The target is a PE domain-containing protein from Micromonospora.

Target sequence: MDADVMALARQAGQALVAAMASDAWAVVRDGLTRVYARLDESRAKEVAAALEDSRSSVLAGRSSPEFVATRWQGRLEALLEVYPNQAERLRDVVVHATSLAGADFGRQAGGGTSTSGNGQIIASNTGGGIIWS

Starting minibinder sequence: SFLDEAKKAARQVNKLKTLKDTRKKVKKALKRFDRILKKMPPTSSVKVLSRLVSSFTKLVDPLASIEELRGLIQSLVDATQDYIVFHSNQ

Here is the predicted structure of the unmutated complex.
């Protein structure tokens, strides 16, 4: 599995947890569930339930956002190992989620602008999630 | 099968009521999974699962929540179920 695919899985896990407290959650949940639904409806149903359990756990303080992001990174690595052609769809979910989260919290998120010119999203300054608070 | 072992460990871990007992059982389960995966042919799926087991083994002591410890085992169940379904669909 190449480094770009592994980085995408990490970014998706981070975008997932960033969306949990925002209006973007339904979009991220449904977008990710749709990726799995194209592959297997039963796995998509379990993914939707697992996503809601993860959100509940983070919002209740039962799990740290960092732990939940790591769990989803691992599961998405497993997906992309078997279906590397789903990377484009997963990237679209991540980009959309980051855009919506930026709009919700967005007064501060543009500061280090890694979005200038190359299609990188705000990733270089948002590793670790600190800017969201 | 590895899935059966992971599901069995998840049921055992989920019955435990204290952080101490849960952590101990999760540590034992992860060691058992590592031994099982090392004896399997080193397919790409086995390599990914082995990396997950290695990463999760490092997390067992810092985690402070029963729910997070249960989550480590459930993550292995979920990833393994995904692999089985995905490979049967190919």
């Amino acid at each position: 599995m190449d480094a770009d695919v592994m980085a995408l899985a990490r970014q998706a896990g981070q975008a997932l947890v960033a969306a949990m407290a925002s209006d973007a959650w339904a979009v991220v949940r449904d977008g990710l569930t749709r990726v799995y639904a194209r592959l297997d409806e039963s796995r998509a149903k379990e993914v939707a339930a697992a996503l809601e359990d993860s959100r509940s756990s983070v919002l209740a303080g039962r799990s740290s956002p960092e732990f939940v992001a790591t769990r989803w990174q691992g599961r998405l690595e497993a997906l992309l190992e078997v279906y590397p052609n789903q990377a484009e769809r997963l990237r679209d979910v991540v980009v959309h989620a980051t855009s919506l989260a930026g709009a919700d919290f967005g007064r501060q998120a543009g500061g280090g602008t890694s979005t200038s010119g190359n299609g990188q999203i705000i990733a270089s300054n948002t590793g670790g999630g600190i800017i969201w608070s | 099968s590895f899935l059966d072992e992971a599901k069995k460990a998840a049921r055992q871990v989920n019955k435990l009521k204290t952080l101490k007992d849960t952590r101990k059982k999760v540590k034992k389960a992860l060691k058992r999974f590592d031994r099982i995966l090392k004896k399997m042919p080193p397919t790409s799926s086995v390599k990914v699962l082995s990396r997950l087991v290695s990463s999760f083994t490092k997390l067992v002591d810092p985690l402070a929540s029963i729910e997070e410890l249960r989550g480590l085992i459930q993550s292995l169940v979920d990833a393994t179920q995904d692999y089985i379904v995905f490979h049967s669909n190919q």

All structures were computed rather than measured, and each swap's effect was inferred from the predicted interface.

## Candidate 1: Ser44Gly

Binder Ser44, in helix 3, lay against target Glu81 and hydrogen-bonded to it. Ser44Gly was predicted to stabilize the complex greatly and became the running best. The glycine only grazed Glu81, so the contacts did not explain the gain.

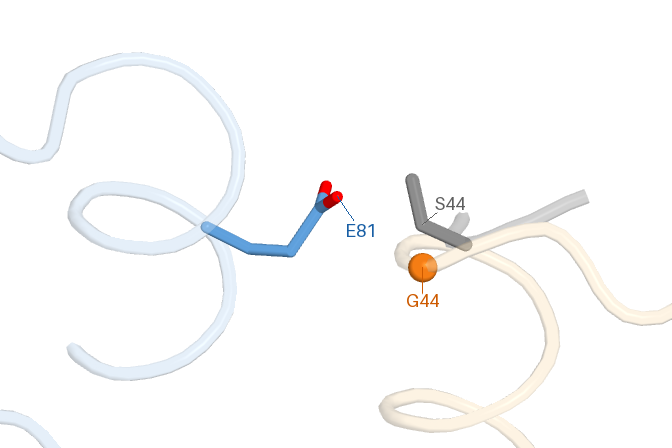
Ser44Gly beside target Glu81, with the old side chain in gray, the new residue in orange and the target in blue. Dashes in these pictures mark polar contacts in a single prediction; a bond that most other predictions lack is treated as absent in the text.

## Candidate 2: Asp82Gly

Asp82Gly removed a carboxylate in binder helix 4 that formed salt bridges with target Arg43 and Arg75, close to the like-charged target Glu46. The candidate scored far below the running best. It could not be placed reliably on the target, suggesting that pairing an acid with these arginines helped anchor the helix.

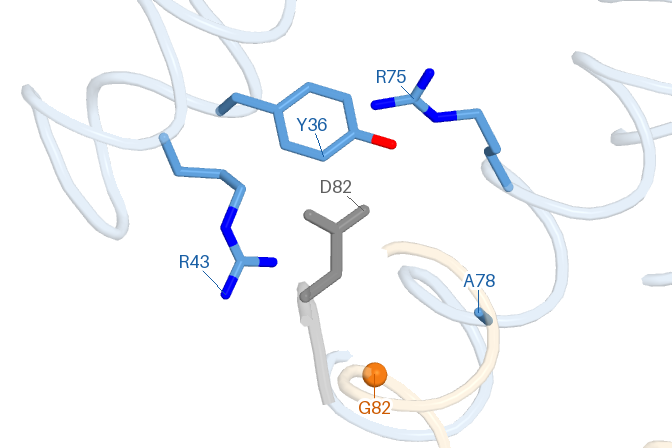
Asp82Gly with target Tyr36, Arg43, Arg75 and Ala78.

## Candidate 3: Glu68Ser and Tyr83Asn

Binder Glu68 touched target Ser63 and Phe67 and hydrogen-bonded to the backbone of target Ser64, while binder Tyr83 covered target Ala78, Glu81 and Val82. Together, Glu68Ser and Tyr83Asn were expected to hurt badly. No dependable bound structure emerged. The shorter polar side chains may have left both patches poorly covered.

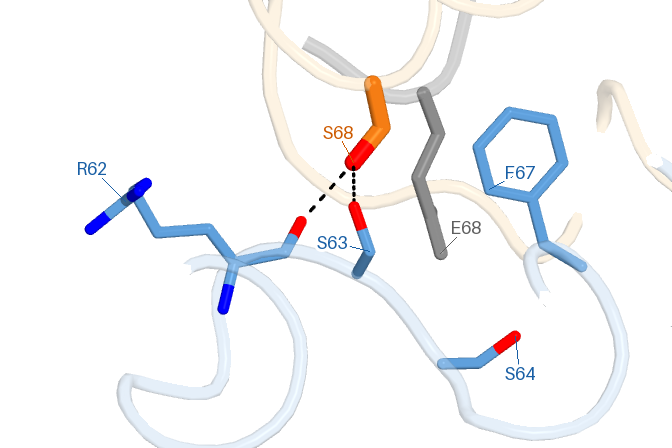
Glu68Ser with target Arg62, Ser63, Ser64 and Phe67.

## Candidate 4: Leu52Ile, Glu68Leu and Tyr83Phe

Leu52Ile changed the binder's contact with target Gly74, Glu68Leu its contact with the target's Ser63 loop, and Tyr83Phe the ring over target Ala78. The result was expected to be a weaker binder than the running best. All three new residues kept the old packing partners, but leucine could not hydrogen-bond to target Ser64. Hydrogen bonds to target Ser57, Arg71 and Glu81 also disappeared, and these losses may have outweighed new contacts elsewhere.

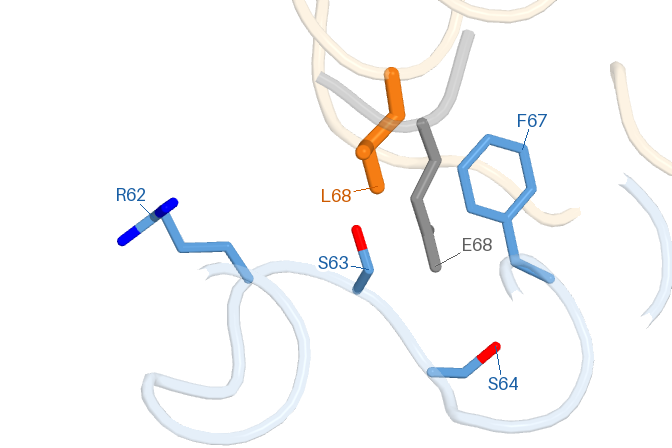
Glu68Leu with target Arg62, Ser63, Ser64 and Phe67.

## Candidate 5: Asp82Trp

Asp82Trp put a large aromatic side chain where the binder's aspartate had bridged target Arg43 and Arg75. It was predicted to destabilize the complex severely, and the binder's placement became uncertain. Since a tiny and a bulky neutral residue fared alike, the missing negative charge was the likely common cause.

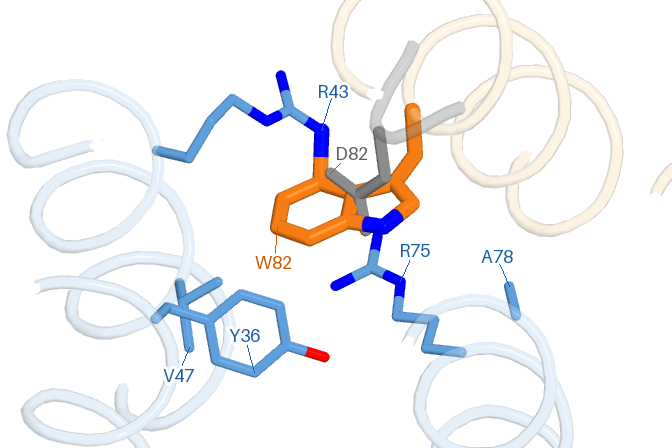
Asp82Trp among target Tyr36, Arg43, Val47, Arg75 and Ala78.

## Candidate 6: Ser65Leu, Asp78Pro and Tyr83His

On the binder, Ser65 hydrogen-bonded to the backbone of target Arg62, Asp78 paired with target Arg75, and Tyr83 covered the patch around target Ala78. With Ser65Leu, Asp78Pro and Tyr83His, the design scored far below the running best. It had no trustworthy docked position. Proline was a plausible culprit, since it removes the charge and tends to break helices, but it was not tested alone.

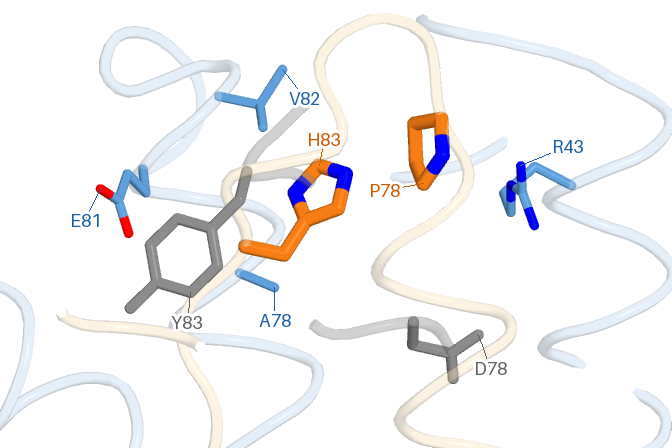
Asp78Pro and Tyr83His near target Arg43, Ala78, Glu81 and Val82, with the old binder laid onto the new pose.

## Candidate 7: Leu63Ile, Tyr83Arg and Gln90Leu

Binder Leu63 rested on target Phe67, binder Tyr83 spanned target Ala78, Glu81 and Val82, and binder Gln90 hydrogen-bonded to that valine's backbone. Leu63Ile, Tyr83Arg and Gln90Leu were expected to make a much weaker binder. The isoleucine kept its contact, and the leucine traded the hydrogen bond for packing. The arginine gained a salt bridge to Glu81 and a hydrogen bond to the Ala78 backbone but left Val82. Placing a charge on this partly nonpolar patch may have cost more than the new bonds returned.

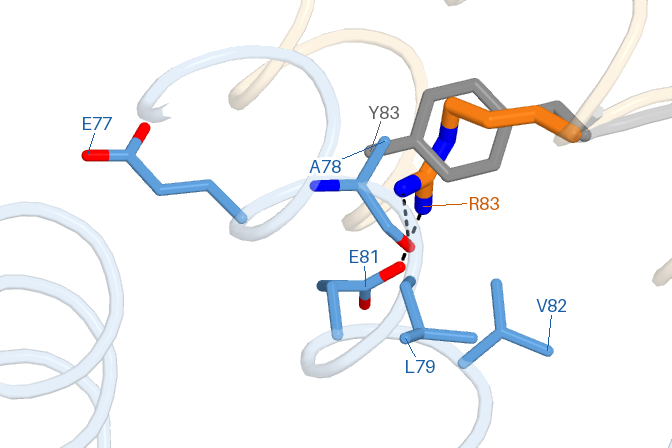
Tyr83Arg with target Glu77, Ala78, Leu79, Glu81 and Val82.

## Candidate 8: Glu68Leu, Leu72His and Gln74Ser

Glu68Leu and Leu72His replaced binder residues touching target Phe67, and Gln74Ser replaced one that skimmed target Arg71. The candidate scored about level with the running best and was not kept. The binder shifted, bringing its Leu68 and His72 onto target Thr70 and its Ser74 onto target Phe67 and Arg71. New contacts may have offset a lost salt bridge between binder Arg51 and target Glu77.

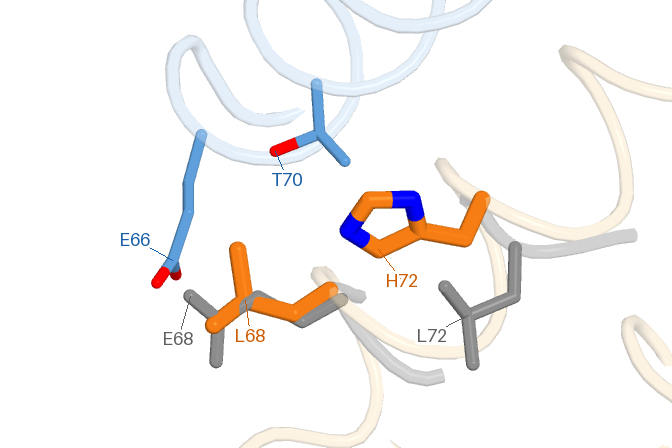
Glu68Leu and Leu72His near target Glu66 and Thr70, with the old binder laid onto the new pose.

## Candidate 9: Leu72Val and Leu76Ile

In binder helix 4, Leu72 touched target Phe67, while Leu76 had no consistent partner on the target. Leu72Val with Leu76Ile was expected to help, and both were carried forward. The valine still reached Phe67, and the isoleucine stayed off the interface. Elsewhere, binder Phe56 gained contact with target Phe67 and Thr70, and binder Val48 with target Ala78. The pair may have acted indirectly, by adjusting how helix 3 sat.

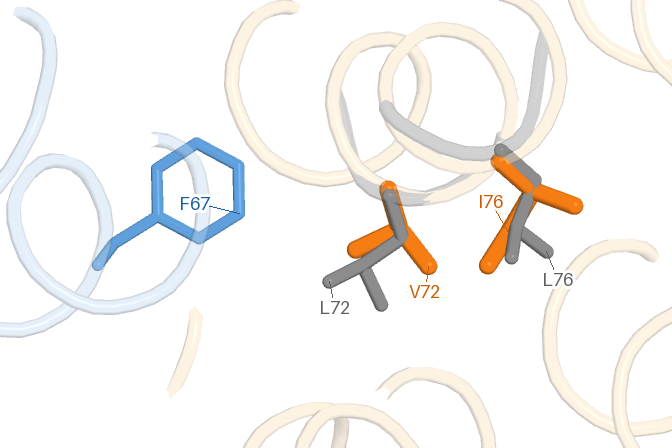
Leu72Val and Leu76Ile with target Phe67.

## Candidate 10: Val72Thr and Phe86Ile

Binder Val72 met target Phe67, and binder Phe86 nestled among the target's Tyr36, Arg43, Leu79, Val82 and Tyr83. A large destabilization was predicted for Val72Thr with Phe86Ile. The threonine kept its contact, but the isoleucine lost Arg43, and several neighboring contacts vanished. Either a hydroxyl in a nonpolar setting or a poorly fitting beta-branched residue at binder position 86 could have been responsible.

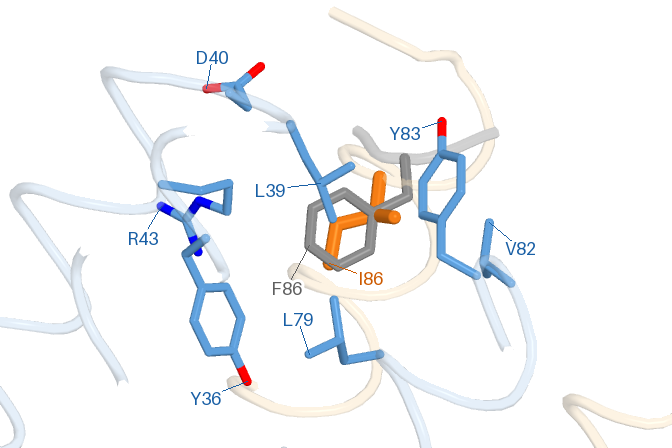
Phe86Ile among the target's Tyr36, Arg43, Leu79, Val82 and Tyr83.

## Candidate 11: Glu68Pro and Tyr83Arg

Glu68Pro replaced the binder's hydrogen-bond partner for target Ser64, and Tyr83Arg replaced the ring over target Ala78, Glu81 and Val82. This pair scored far below the running best. The modelled arrangement was too uncertain to read contacts from. Proline cannot make the glutamate's hydrogen bonds, and arginine may again have suited its patch poorly.

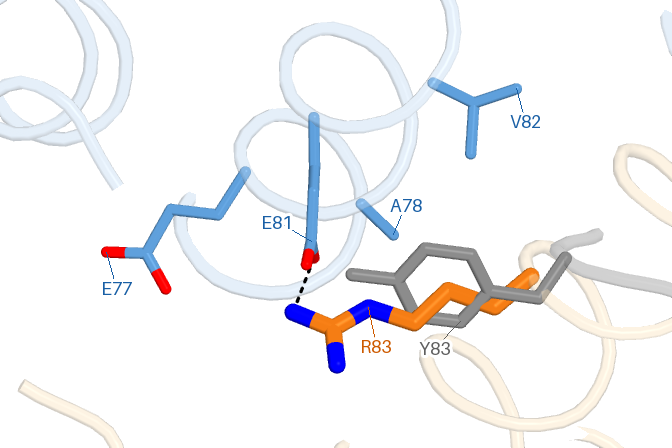
Tyr83Arg near target Glu77, Ala78, Glu81 and Val82.

## Candidate 12: Pro62Lys, Ser65Thr and Tyr83Leu

Binder Pro62 had no lasting target contact, binder Ser65 bonded to the backbone of target Arg62, and binder Tyr83 lay over target Ala78, Glu81 and Val82. Pro62Lys, Ser65Thr and Tyr83Leu were predicted to stabilize the complex, and all three entered the running best. The lysine formed a salt bridge with target Glu66, the threonine kept the hydrogen bond while also leaning on Arg62, and the leucine retained only Ala78. Charge pairing, extra packing or a compact nonpolar fit could each have contributed.

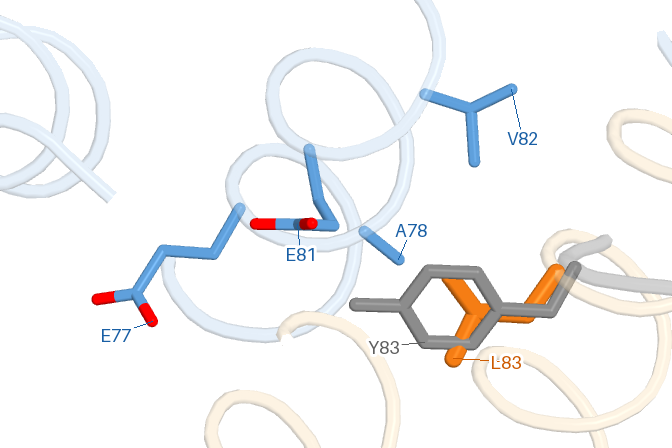
Tyr83Leu with target Glu77, Ala78, Glu81 and Val82.

## Candidate 13: Leu63Met and Gln90Lys

Leu63Met altered a binder contact with target Phe67, and Gln90Lys changed the residue bonded to the backbone of target Val82. Predicted stability hardly moved, and the running best stood. Methionine and lysine preserved those interactions, which probably explained the tolerance, although the lysine now rested on target Tyr83.

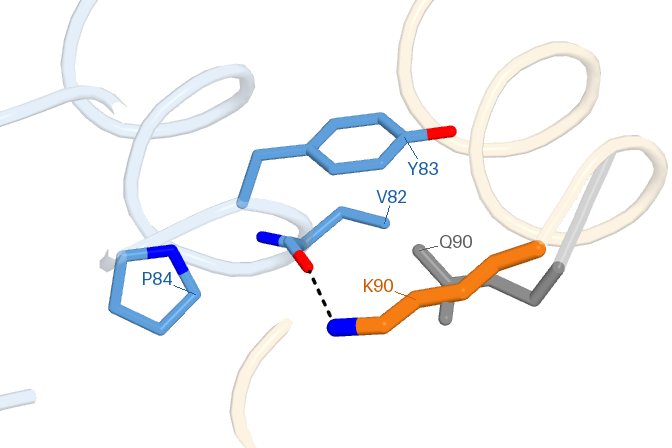
Gln90Lys beside the target's Val82, Tyr83 and Pro84.

## Candidate 14: Lys62Asn

Lys62Asn removed the binder charge that paired with target Glu66. It was expected neither to help nor to hurt, and lysine was retained. Asparagine made no persistent target contact, so the salt bridge appeared dispensable and was unlikely to explain candidate 12's gain.

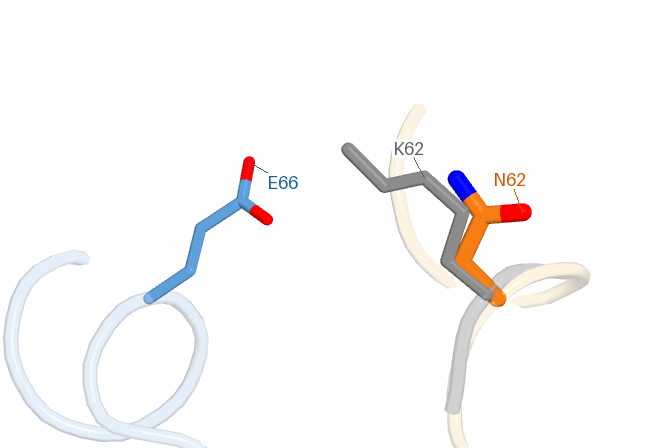
Lys62Asn with target Glu66.

## Candidate 15: Ala64Pro, Gln81Glu and Phe86Leu

On the binder, Ala64 sat in a loop without a steady partner, Gln81 brushed target Arg43, and Phe86 occupied the hydrophobic patch around target Leu79. Ala64Pro, Gln81Glu and Phe86Leu together scored on a par with the running best and were set aside. The proline and glutamate added no contacts. The leucine left target Tyr36 and Arg43 but reached target Leu39 and kept the rest of the patch, suggesting that a ring was not essential there.

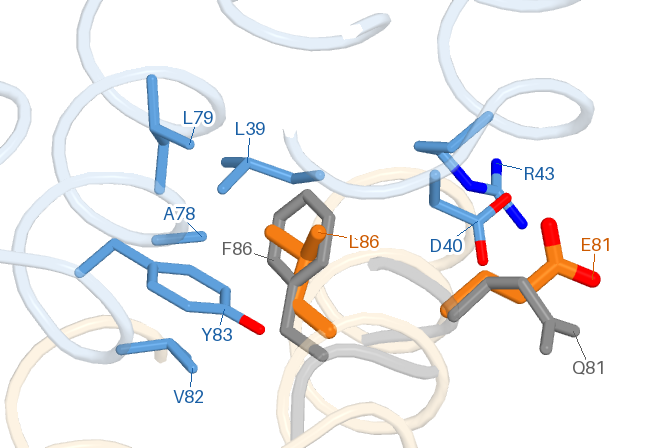
Phe86Leu and Gln81Glu near the target's Leu39, Arg43, Leu79, Val82 and Tyr83.

## Candidate 16: Val48Ala, Phe56Ser and Asp82Glu

Binder Val48 touched target Glu77, Ala78 and Glu81, binder Phe56 touched target Phe67, Thr70 and Arg71, and binder Asp82 bridged target Arg43 and Arg75. A far weaker binder was expected from Val48Ala, Phe56Ser and Asp82Glu. The glutamate kept both salt bridges, but the alanine and serine lost hold of the target, and hydrogen bonds to Arg71 disappeared. Reduced helix 3 packing was a likely cause, though the longer acid could not be ruled out.

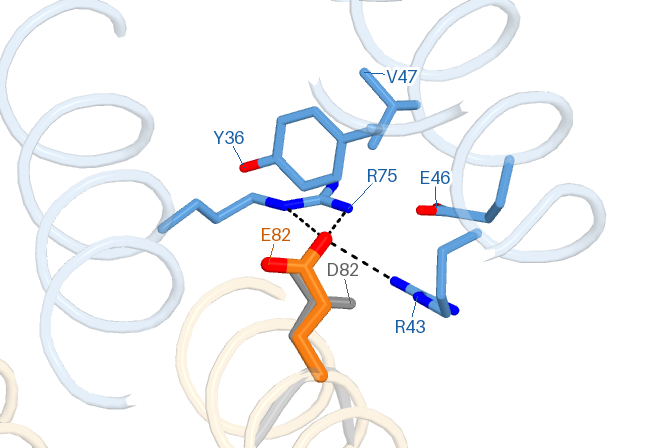
Asp82Glu among target Tyr36, Arg43, Glu46, Val47 and Arg75.

## Candidate 17: Phe56Tyr

Phe56Tyr added a hydroxyl to the binder ring lying against target Phe67, Thr70 and Arg71. Predicted binding was essentially unchanged, so phenylalanine stayed. The tyrosine kept the first two contacts, while Arg71 exchanged hydrogen bonds with binder Gly71 and Ser75 for a salt bridge with binder Asp78, perhaps an even trade.

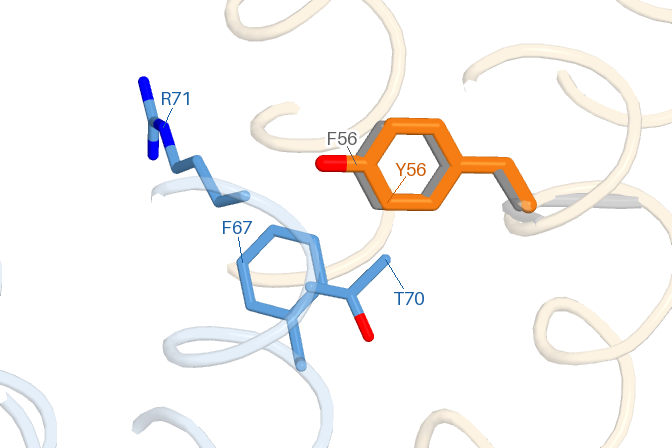
Phe56Tyr with target Phe67, Thr70 and Arg71.

## Candidate 18: Leu52Glu, Glu67Asp and Ala79Ser

Binder Leu52 lay on target Gly74, binder Glu67 bonded with target Ser57 and Arg62, and binder Ala79 just reached target Ala78. Leu52Glu, Glu67Asp and Ala79Ser scored much like the running best and were not adopted. The new glutamate still covered Gly74, and the serine made only glancing contacts. The aspartate lost the Ser57 hydrogen bond but kept the Arg62 salt bridge, which may have sufficed.

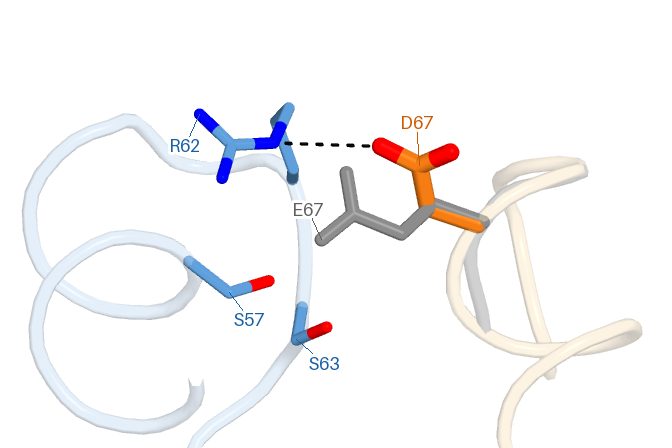
Glu67Asp with target Ser57, Arg62 and Ser63.

## Candidate 19: Gly44Asn and Phe56Glu

Gly44Asn enlarged the binder residue grazing target Glu81, and Phe56Glu replaced the ring on target Phe67, Thr70 and Arg71. The complex was predicted to be about as stable as before, leaving the running best in place. The asparagine settled against Glu81, which also gained a hydrogen bond from binder Ser45, while the new glutamate scarcely reached the target. Either those gains compensated, or the ring mattered less than its contacts suggested.

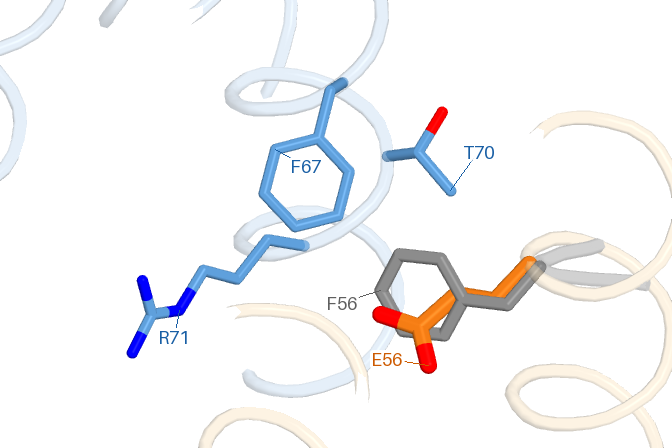
Phe56Glu with target Phe67, Thr70 and Arg71.

## What the predictions favored

Candidate 12 was the best overall and scored far above the start. It carried Ser44Gly, Pro62Lys, Ser65Thr, Leu72Val, Leu76Ile and Tyr83Leu.

Final sequence: SFLDEAKKAARQVNKLKTLKDTRKKVKKALKRFDRILKKMPPTGSVKVLSRLVSSFTKLVDKLATIEELRGVIQSIVDATQDLIVFHSNQ

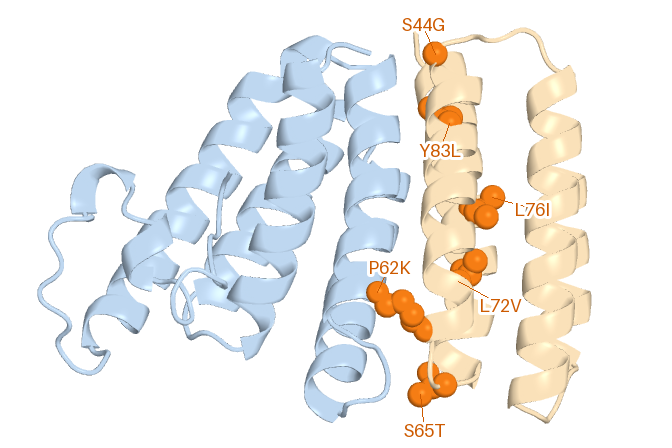
The final complex, with the target in pale blue, the binder in pale orange and side chains that differ from the start as orange spheres.

The predictions favored a binder whose helix 4 offered acids to the target's arginines and nonpolar side chains to the neighboring hydrophobic surface. The clearest requirement was binder Asp82, facing target Arg43 and Arg75. Binder Asp78 and an acid at position 67 supplied further salt bridges, and binder Glu68 held target Ser64, though it was replaceable in a shifted pose. The hydrophobic surface suited phenylalanine or leucine at binder position 86 and leucine at 83.

Elsewhere on the binder, the predictions preferred glycine to serine at 44 and favored Val72 together with Ile76. Val48 and Phe56 provided helix 3 packing, although position 56 tolerated change, as did 52, 62, 63 and 90.

The predictions argued most directly against removing the charge at binder position 82. On the less certain evidence of combined swaps, they also disfavored asparagine, histidine or arginine at 83, proline at 68 or 78, Thr72 paired with Ile86, and shrinking 48 and 56 together.